Side-chain substitutions in an antibody Fv against bis(5'-nucleosyl)-tetraphosphatase

The target is bis(5'-nucleosyl)-tetraphosphatase [asymmetrical]: MTEKAAGFVIFKRADGLVKYLLLQASDRDHHWTPPKGRLDEGETYLDAAIRETKEESGLERNDYMIIPDFRHVMKYLANGKPKEVVYMLAELKNLNTKVELSHEHQKFEWCPLLEACRLVKYPQAVFLLQEVEAFLAKAQN

The starting Fv, with its heavy chain (HC) and light chain (LC) each numbered sequentially, is: VH: QVQLVQSGAEVKKPGASVKVSCKAFGYTFSKYRIHWVRQAPGQGLEWVGWINPQIDSTRYAQKFQGRVTMTRDTSISTAYMELSRLRSDDTAVYYCARYYIFRRYADISWGQGTMVTVSS VL: DIQMTQSPSSVSASVGDRVTIACQASQYIVTFLNWYQQRPGKAPQLLIYKASNLQSGVPSRFSGSGSGTDFTLTINSLQPEDFATYYCQQDRSRPPTFGGGTKLEIK

The two are predicted to dock like this:
């Protein structure tokens, strides 16, 4: 049975660049992903993305603005099991807001596209970040 | 056992400042936010702010911005709340609380409260 | 700020009664809703976190439900020690805000 999860690609605009928030897991393979997690019973994908962002990065709903009209479904295998993650997009409102990790993550980085792509493990995660970058470039024009 | 012990009651005149302390026992002080919540006599609970002692990060309710300062001394596991330019409507019991909710776990422990009376 | 509205502001009940207390958020808060009990002269104590999770050591006669904007605390078979004031509190967004309280009095 496919595990369902949701998250936000969270970005900020700093130093003339779009920088993406990535969190490094504390366990096993130390994967880098945007904030994300499994849906609890009765949650929508948006509900789970908001909750997991708070639990994993300390960023609360009023720290970011949800960018409409972006939704990406990523499918991959995790430990041999199919997983589906719905990513939405959000922009950090205040550059001085600090990320506060839980014990489930050991590091975070705000990365431009190239560096972010190097940190993520899956080709599908690279594609996600590239699609966000393209989306943001189009919206700016 | 987690325990938060606050400083004693204070009586102040309008325009003065007060600094309330909150000493923590039984856990790693720097790992958890300390919230400050007040309660005027016969009234409900009102959040004042929090401090993250590990990174010395604070957030204050807008009502108190510019009048409140939250600090800590990690060497003695103590958090402080200082409220300046006191008014009679600042009369309240001020609580500190260790606040932690994560996944299916919660631990919210409160200090005993500190009565601050502001009277002319 | 997210405003939290509790109703009723007070309720009279007898030992053994079932009591419900409502809490409504001015904005969608998912399930980021906590319930506290405060006995006279004491600090508040957590009863329920994330809308429906019972805190360790809290009797099973307490339960919480709801999501989004409408939440309920239920006390089944009221006991003498339950006569206190109850507060809801959202923690979806800073500042965390409390409801006005519901005083539960013995009839």
């Amino acid at each position: 049975m496919t595990e369902k999860a949701a998250g936000f690609v969270i970005f900020k605009r700093a130093d003339g660049l779009v920088k993406y928030l990535l969190l490094q897991a504390s366990d096993r393979d130390h994967h880098w992903t945007p904030p994300k997690g499994r849906l609890d019973e009765g949650e929508t994908y948006l509900d789970a993305a908001i909750r997991e962002t708070k639990e994993e990065s300390g960023l609360e709903r009023n720290d970011y603005m949800i960018i409409p009209d972006f939704r990406h479904v990523m499918k991959y295998l995790a430990n041999g099991k199919p997983k589906e993650v719905v990513y939405m997009l959000a922009e950090l409102k205040n550059l001085n807001t600090k990320v506060e990790l839980s014990h489930e993550h050991q590091k975070f980085e705000w990365c431009p596209l190239l560096e972010a792509c190097r940190l993520v493990k899956y080709p599908q995660a690279v594609f996600l970040l590239q699609e966000v970058e393209a989306f943001l470039a189009k919206a700016q024009n | 056992q987690v325990q938060l012990v606050q400083s004693g009651a204070e009586v102040k005149k309008p325009g003065a400042s007060v600094k309330v302390s909150c000493k923590a026992f039984g856990y790693t002080f720097s790992k958890y936010r300390i919230h400050w919540v007040r309660q005027a006599p016969g009234q409900g609970l009102e959040w004042v702010g929090w401090i993250n002692p590990q990174i010395d990060s604070t957030r204050y309710a807008q009502k108190f911005q510019g009048r409140v300062t939250m600090t800590r001394d990690t060497s003695i596991s103590t958090a402080y709340m200082e409220l300046s330019r006191l008014r009679s409507d600042d009369t309240a019991v001020y609580y500190c609380a260790r606040y932690y909710i994560f996944r299916r776990y919660a631990d919210i422990s409160w200090g005993q409260g500190t009565m601050v009376t502001v009277s002319s | 700020d997210i405003q939290m509205t509790q109703s009723p502001s007070s309720v009279s009940a007898s030992v053994g009664d079932r009591v419900t207390i409502a809490c409504q958020a001015s904005q969608y808060i998912v399930t980021f809703l906590n319930w506290y009990q405060q006995r006279p002269g004491k600090a508040p104590q957590l009863l329920i976190y994330k809308a429906s999770n019972l805190q360790s050591g809290v009797p099973s006669r307490f339960s919480g439900s709801g999501s989004g904007t409408d939440f309920t605390l239920t006390i089944n078979s009221l006991q003498p020690e339950d006569f206190a004031t109850y507060y809801c509190q959202q923690d979806r967004s800073r500042p965390p805000t409390f409801g006005g309280g519901t005083k539960l009095e013995i009839k």

All structures and changes in binding described here are computed predictions, and none has been confirmed by measurement.

The first candidate is HC Asn52→Tyr in CDR-H2, where the asparagine only grazes target Glu100. This variant's predicted affinity sinks far below that of the starting design. The tyrosine cannot be placed reliably, so contacts offer no explanation, though the ring may be too bulky.

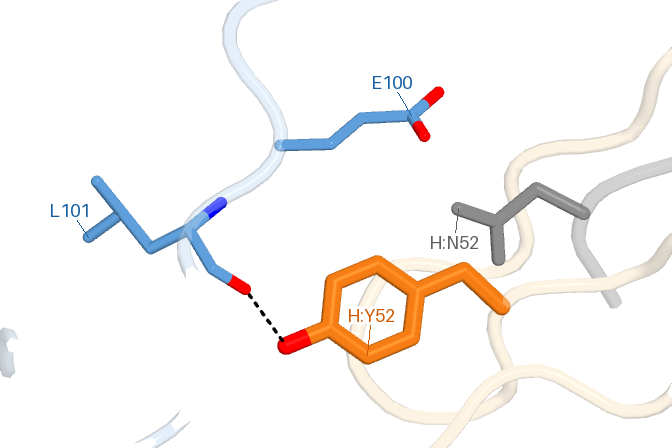
HC Asn52→Tyr is shown with the old side chain in gray, the new one in orange, and target Glu100 and Leu101 in blue. Only one of the repeated predictions is pictured each time, with dashes for its possible hydrogen bonds; only those that persist from model to model count as bonds in the text.

LC Arg92→Val, in CDR-L3, replaces an arginine lying against another positive residue, target Arg61. Upon this substitution, the complex is predicted to form far more readily. Val92 makes a backbone-to-backbone hydrogen bond with Arg61, while LC Val30 gains contact with target Ile50 and LC Ser93 bonds to the backbone of target Asn62. Relief of charge repulsion probably lets the loop settle. This becomes the best design so far, and Val92 is carried forward.

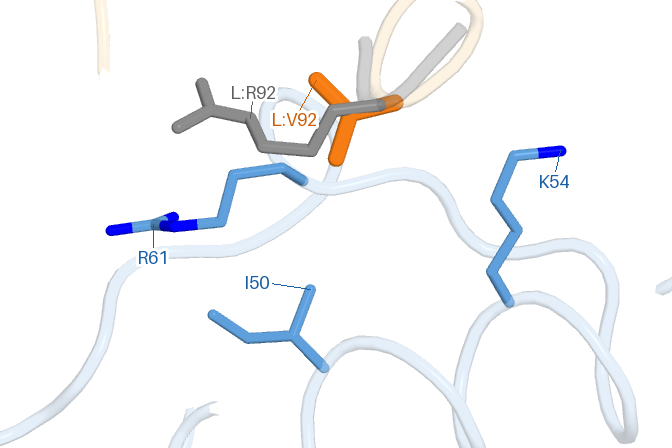
LC Arg92→Val is shown with target Ile50, Lys54 and Arg61.

HC Phe102→Thr, in CDR-H3, exchanges a ring that rests on target Glu55, Ser102, His103 and Glu104. Within the binder, this change greatly decreases predicted affinity relative to the best design so far. No dependable pose emerges, but threonine is probably too small to cover the same surface.

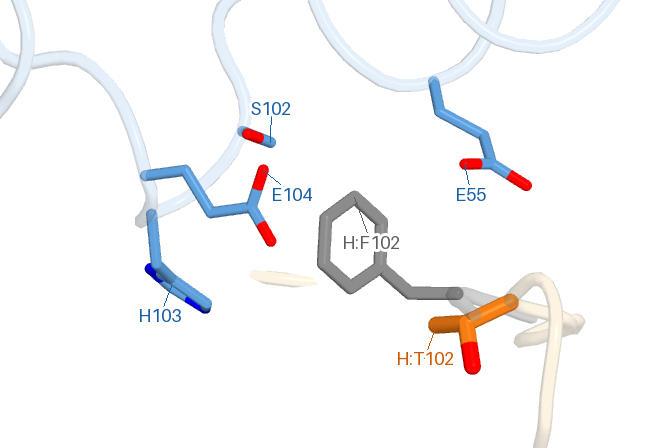
HC Phe102→Thr is shown with target Glu55, Ser102, His103 and Glu104.

LC Tyr28→Phe, in CDR-L1, alters a tyrosine that touches and hydrogen-bonds to target Asp47. In this variant, the modelled interaction is greatly weakened. Phe28 holds no steady contact, although HC Arg33 gains a salt bridge to target Glu60. The two rings differ only by a hydroxyl, which suggests that its hydrogen bond matters.

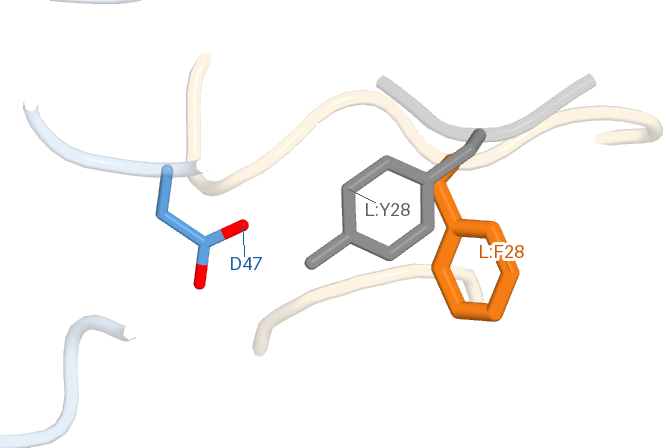
LC Tyr28→Phe is shown with target Asp47.

HC Arg103→Asp reverses a charge in CDR-H3. The arginine lies near target Arg51, forms salt bridges with target Glu52, Glu55, Glu56 and Glu104, and has a backbone hydrogen bond to Glu55. The prediction is severely impaired binding. The pose is uncertain, but this acidic cluster would be expected to repel aspartate.

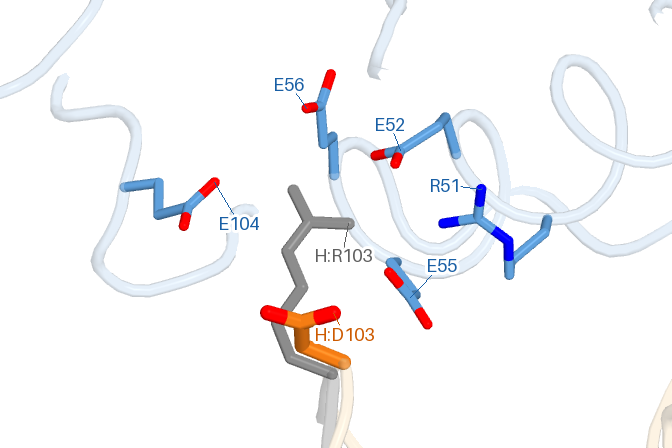
HC Arg103→Asp is shown with target Arg51, Glu52, Glu55, Glu56 and Glu104.

HC Arg103→Lys offers the same glutamates a different positive side chain. The variant's computed affinity falls far below that of the best design so far, with no reliable pose. Charge alone seems insufficient: arginine's broad guanidinium group can probably bridge carboxylates in a way that lysine's amine cannot.

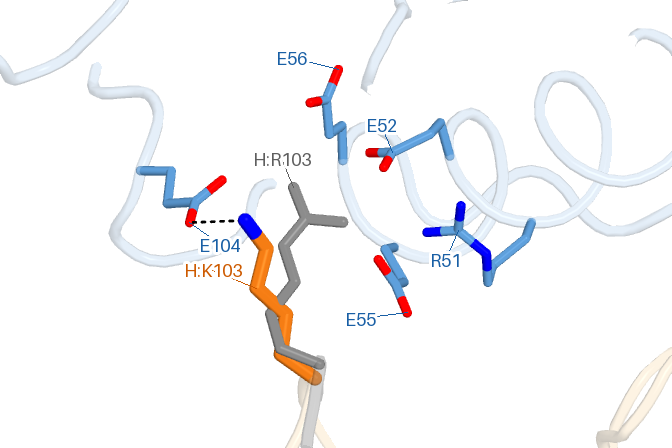
HC Arg103→Lys is shown with target Arg51, Glu52, Glu55, Glu56 and Glu104.

LC Phe32→Tyr adds a hydroxyl to a CDR-L1 ring that lies against the target's helical Arg51 and Lys54. Upon this substitution, the complex is expected to form much less readily. The new ring's position is unresolved, but there may be little room for a polar group at its tip.

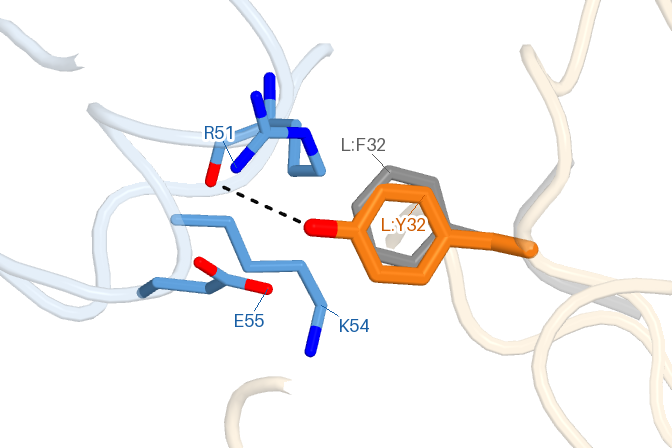
LC Phe32→Tyr is shown with target Arg51, Lys54 and Glu55.

LC Phe32→Glu puts an acid in place of that ring, beside target Arg51 and Lys54. This change sharply decreases the binder's predicted affinity, and no trustworthy pose results. Taken with the tyrosine result, this suggests that the site favors a nonpolar ring against the hydrocarbon stems of these residues, despite their positive charges.

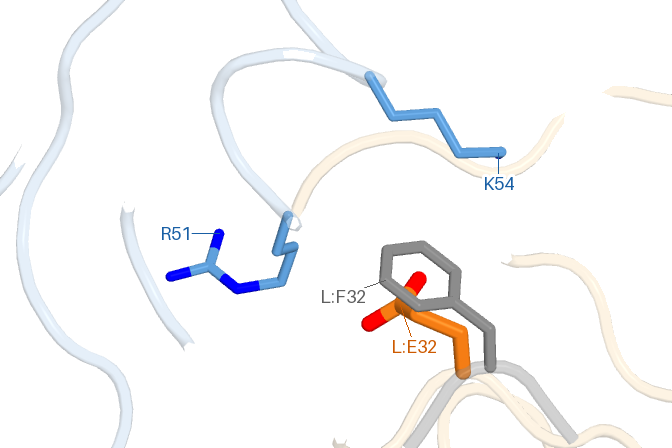
LC Phe32→Glu is shown with target Arg51 and Lys54.

HC Arg103→Asn places a neutral amide where arginine bridges the target's glutamate cluster. In this variant, the predicted interaction is much weaker. The binding geometry is unclear, but asparagine presumably lacks both the reach and the charge to engage the cluster.

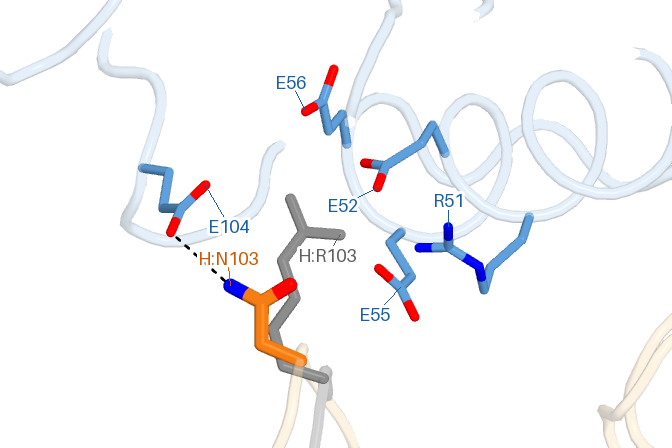
HC Arg103→Asn is shown with target Arg51, Glu52, Glu55, Glu56 and Glu104.

HC Phe102→Gly removes the side chain covering target Glu55 and the target loop from Ser102 to Glu104. Modelling gives strongly impaired binding and no settled pose. As with threonine, loss of the ring's packing is the likely cause, and glycine may also loosen CDR-H3.

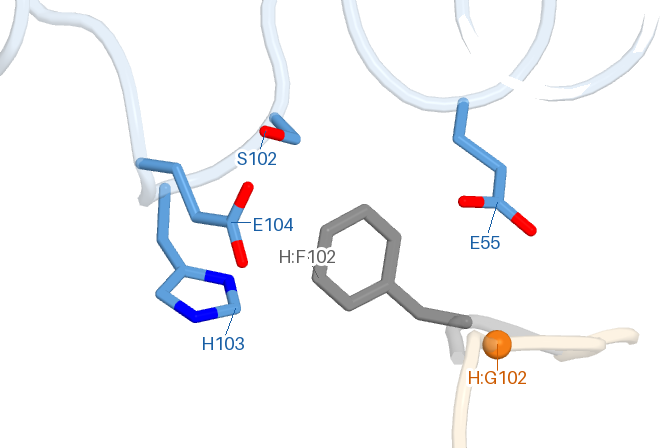
HC Phe102→Gly is shown with target Glu55, Ser102, His103 and Glu104.

HC Arg103→Glu swaps the partner of the target's glutamates for an acid longer than aspartate. The variant's predicted affinity drops far below that of the best design so far. There is no reliable structure to inspect, but lost salt bridges and added repulsion are plausible reasons.

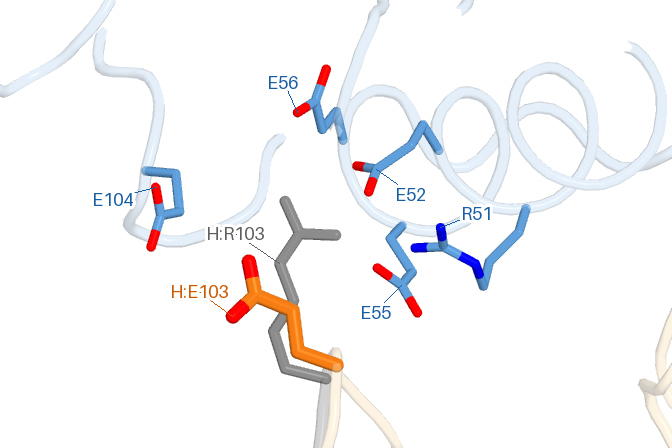
HC Arg103→Glu is shown with target Arg51, Glu52, Glu55, Glu56 and Glu104.

LC Pro96→Tyr changes a CDR-L3 residue that has no lasting contact with the target. Upon this substitution, the modelled complex forms far more readily. Tyr96 hydrogen-bonds to target Lys54 and Glu60 and rests against Glu60. Backbone-mediated bonds from LC Asp91 to target Lys54 and from LC Ser93 to target Asn62 disappear, but the ring's reach and polar tip apparently outweigh them. Tyr96 joins Val92 in the best design so far.

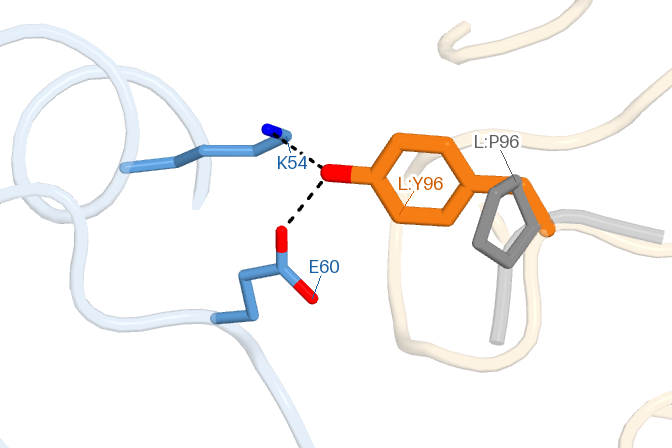
LC Pro96→Tyr is shown with target Lys54 and Glu60.

HC Arg103→Asn is now tried alongside LC Tyr96, in a design where the arginine still bridges the glutamate cluster and also leans on target Glu55. The change decreases the binder's computed affinity. Asn103 only brushes Glu55. HC Trp50, Asn52 and Ile55 gain contacts with target Glu60, Glu100 and Lys98, respectively, while LC Ser93, Arg94 and Tyr96 give up some of theirs. The penalty is milder than before, perhaps because Tyr96 helps hold the complex together.

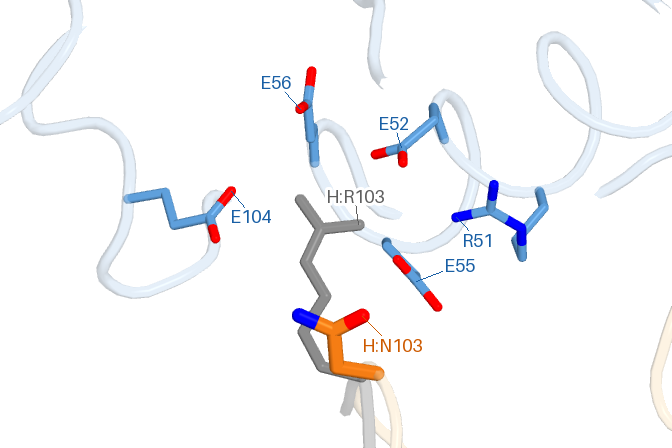
HC Arg103→Asn is shown with target Arg51, Glu52, Glu55, Glu56 and Glu104.

LC Val30→Lys, in CDR-L1, replaces a valine nestled against target Asp47 and Ile50. In this variant, the interaction is predicted to weaken. Lys30 touches Asp47 and forms a salt bridge with target Glu43, but it leaves Ile50 and approaches the positive target Arg51. Some contacts shift elsewhere too. Repulsion and lost nonpolar packing probably cost more than the salt bridge returns.

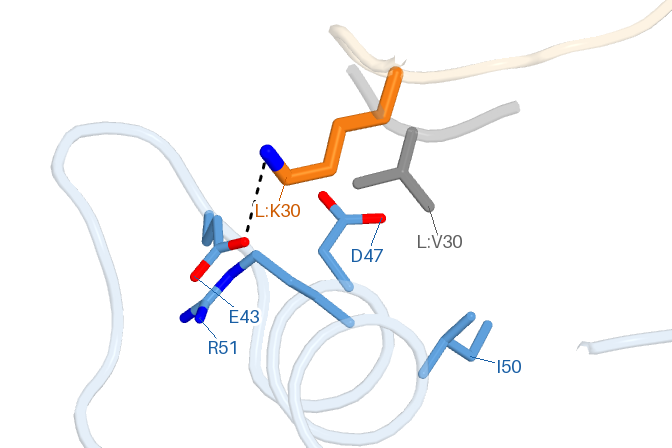
LC Val30→Lys is shown with target Glu43, Asp47, Ile50 and Arg51.

HC Arg103→Gly removes the side chain that pairs with the target's glutamates. The calculation points to impaired binding. Gly103 keeps only the backbone hydrogen bond to target Glu55, which apparently cannot make up for the missing salt bridges.

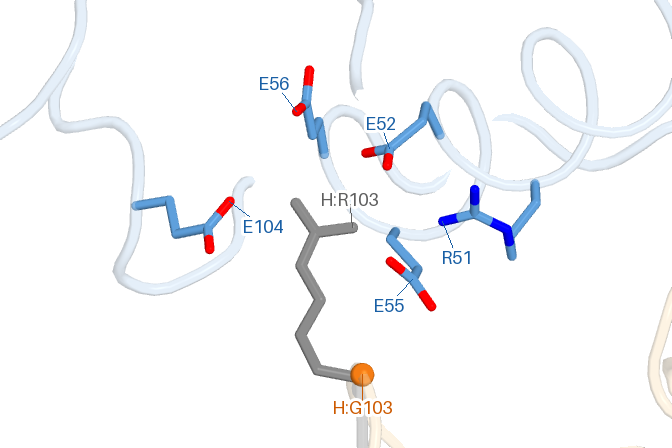
HC Arg103→Gly is shown with target Arg51, Glu52, Glu55, Glu56 and Glu104.

LC Arg94→Ser shortens a CDR-L3 residue that lies on target Glu60, with salt bridges to target Glu60 and Asp63 and backbone hydrogen bonds to target Glu60 and Asn62. The variant's predicted affinity rises above that of the best design so far. Ser94 bonds to Glu60 through both backbone and side chain, and HC Arg59 gains a salt bridge to it. HC Asn52 and Ile55 settle against target Glu100 and Lys98, while LC Tyr96 loses its bond to target Lys54. The smaller residue may let the heavy chain move closer. Ser94 is carried forward.

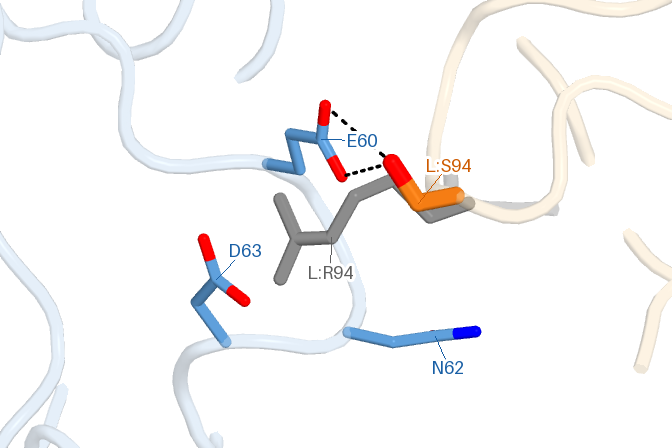
LC Arg94→Ser is shown with target Glu60, Asn62 and Asp63.

HC Asp56→Tyr changes a CDR-H2 residue with no consistent target contact. Upon this substitution, the complex is predicted to form about as readily as before. Tyr56 merely skims target Lys98, probably too lightly to matter, and the substitution is not kept.

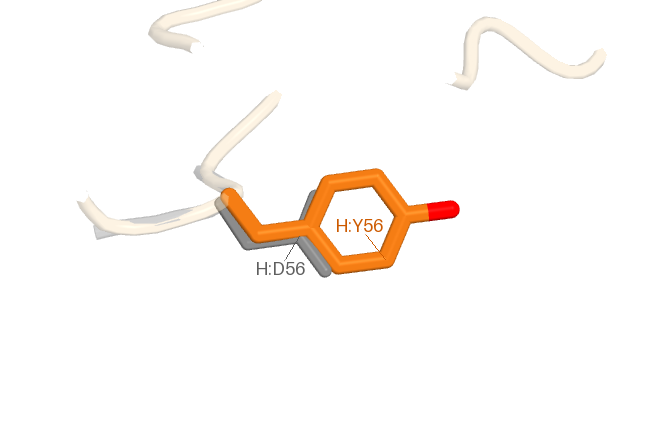
HC Asp56→Tyr is shown with no target residue near enough to draw.

The best design overall combines LC Arg92→Val, Arg94→Ser and Pro96→Tyr. It is predicted to bind far better than the start, with a confidently modelled interface, and its sequence is: VH: QVQLVQSGAEVKKPGASVKVSCKAFGYTFSKYRIHWVRQAPGQGLEWVGWINPQIDSTRYAQKFQGRVTMTRDTSISTAYMELSRLRSDDTAVYYCARYYIFRRYADISWGQGTMVTVSS VL: DIQMTQSPSSVSASVGDRVTIACQASQYIVTFLNWYQQRPGKAPQLLIYKASNLQSGVPSRFSGSGSGTDFTLTINSLQPEDFATYYCQQDVSSPYTFGGGTKLEIK

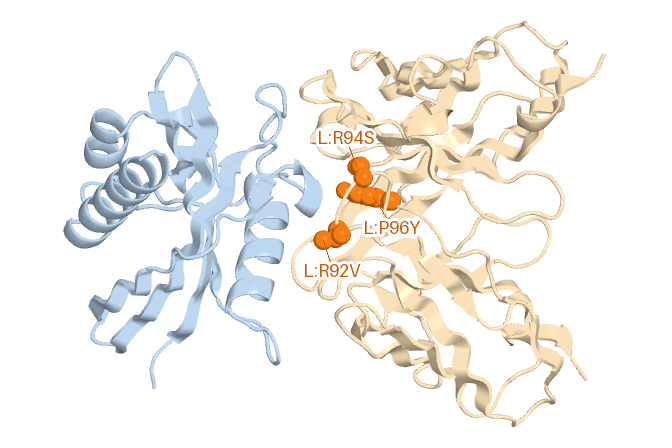
The final complex is shown with the target in pale blue, the binder in pale orange and the side chains that differ from the start as orange spheres.

Against this target, the predictions favor arginine at HC 103 for the glutamate cluster and phenylalanine at HC 102 for the adjoining surface. Along the target helix, they favor a hydrogen-bonding tyrosine at LC 28, a compact nonpolar valine at LC 30 and phenylalanine at LC 32. In CDR-L3, they favor an uncharged valine at LC 92 beside target Arg61, with serine at LC 94 and tyrosine at LC 96 offering hydroxyls to target Glu60.

The predictions argue against positive charge at LC 30 or LC 92, polar replacements at LC 32, a bulky ring at HC 52 and small residues at HC 102. They also disfavor some seemingly conservative swaps: lysine at HC 103, phenylalanine at LC 28 and tyrosine at LC 32 each bring a large loss in predicted binding.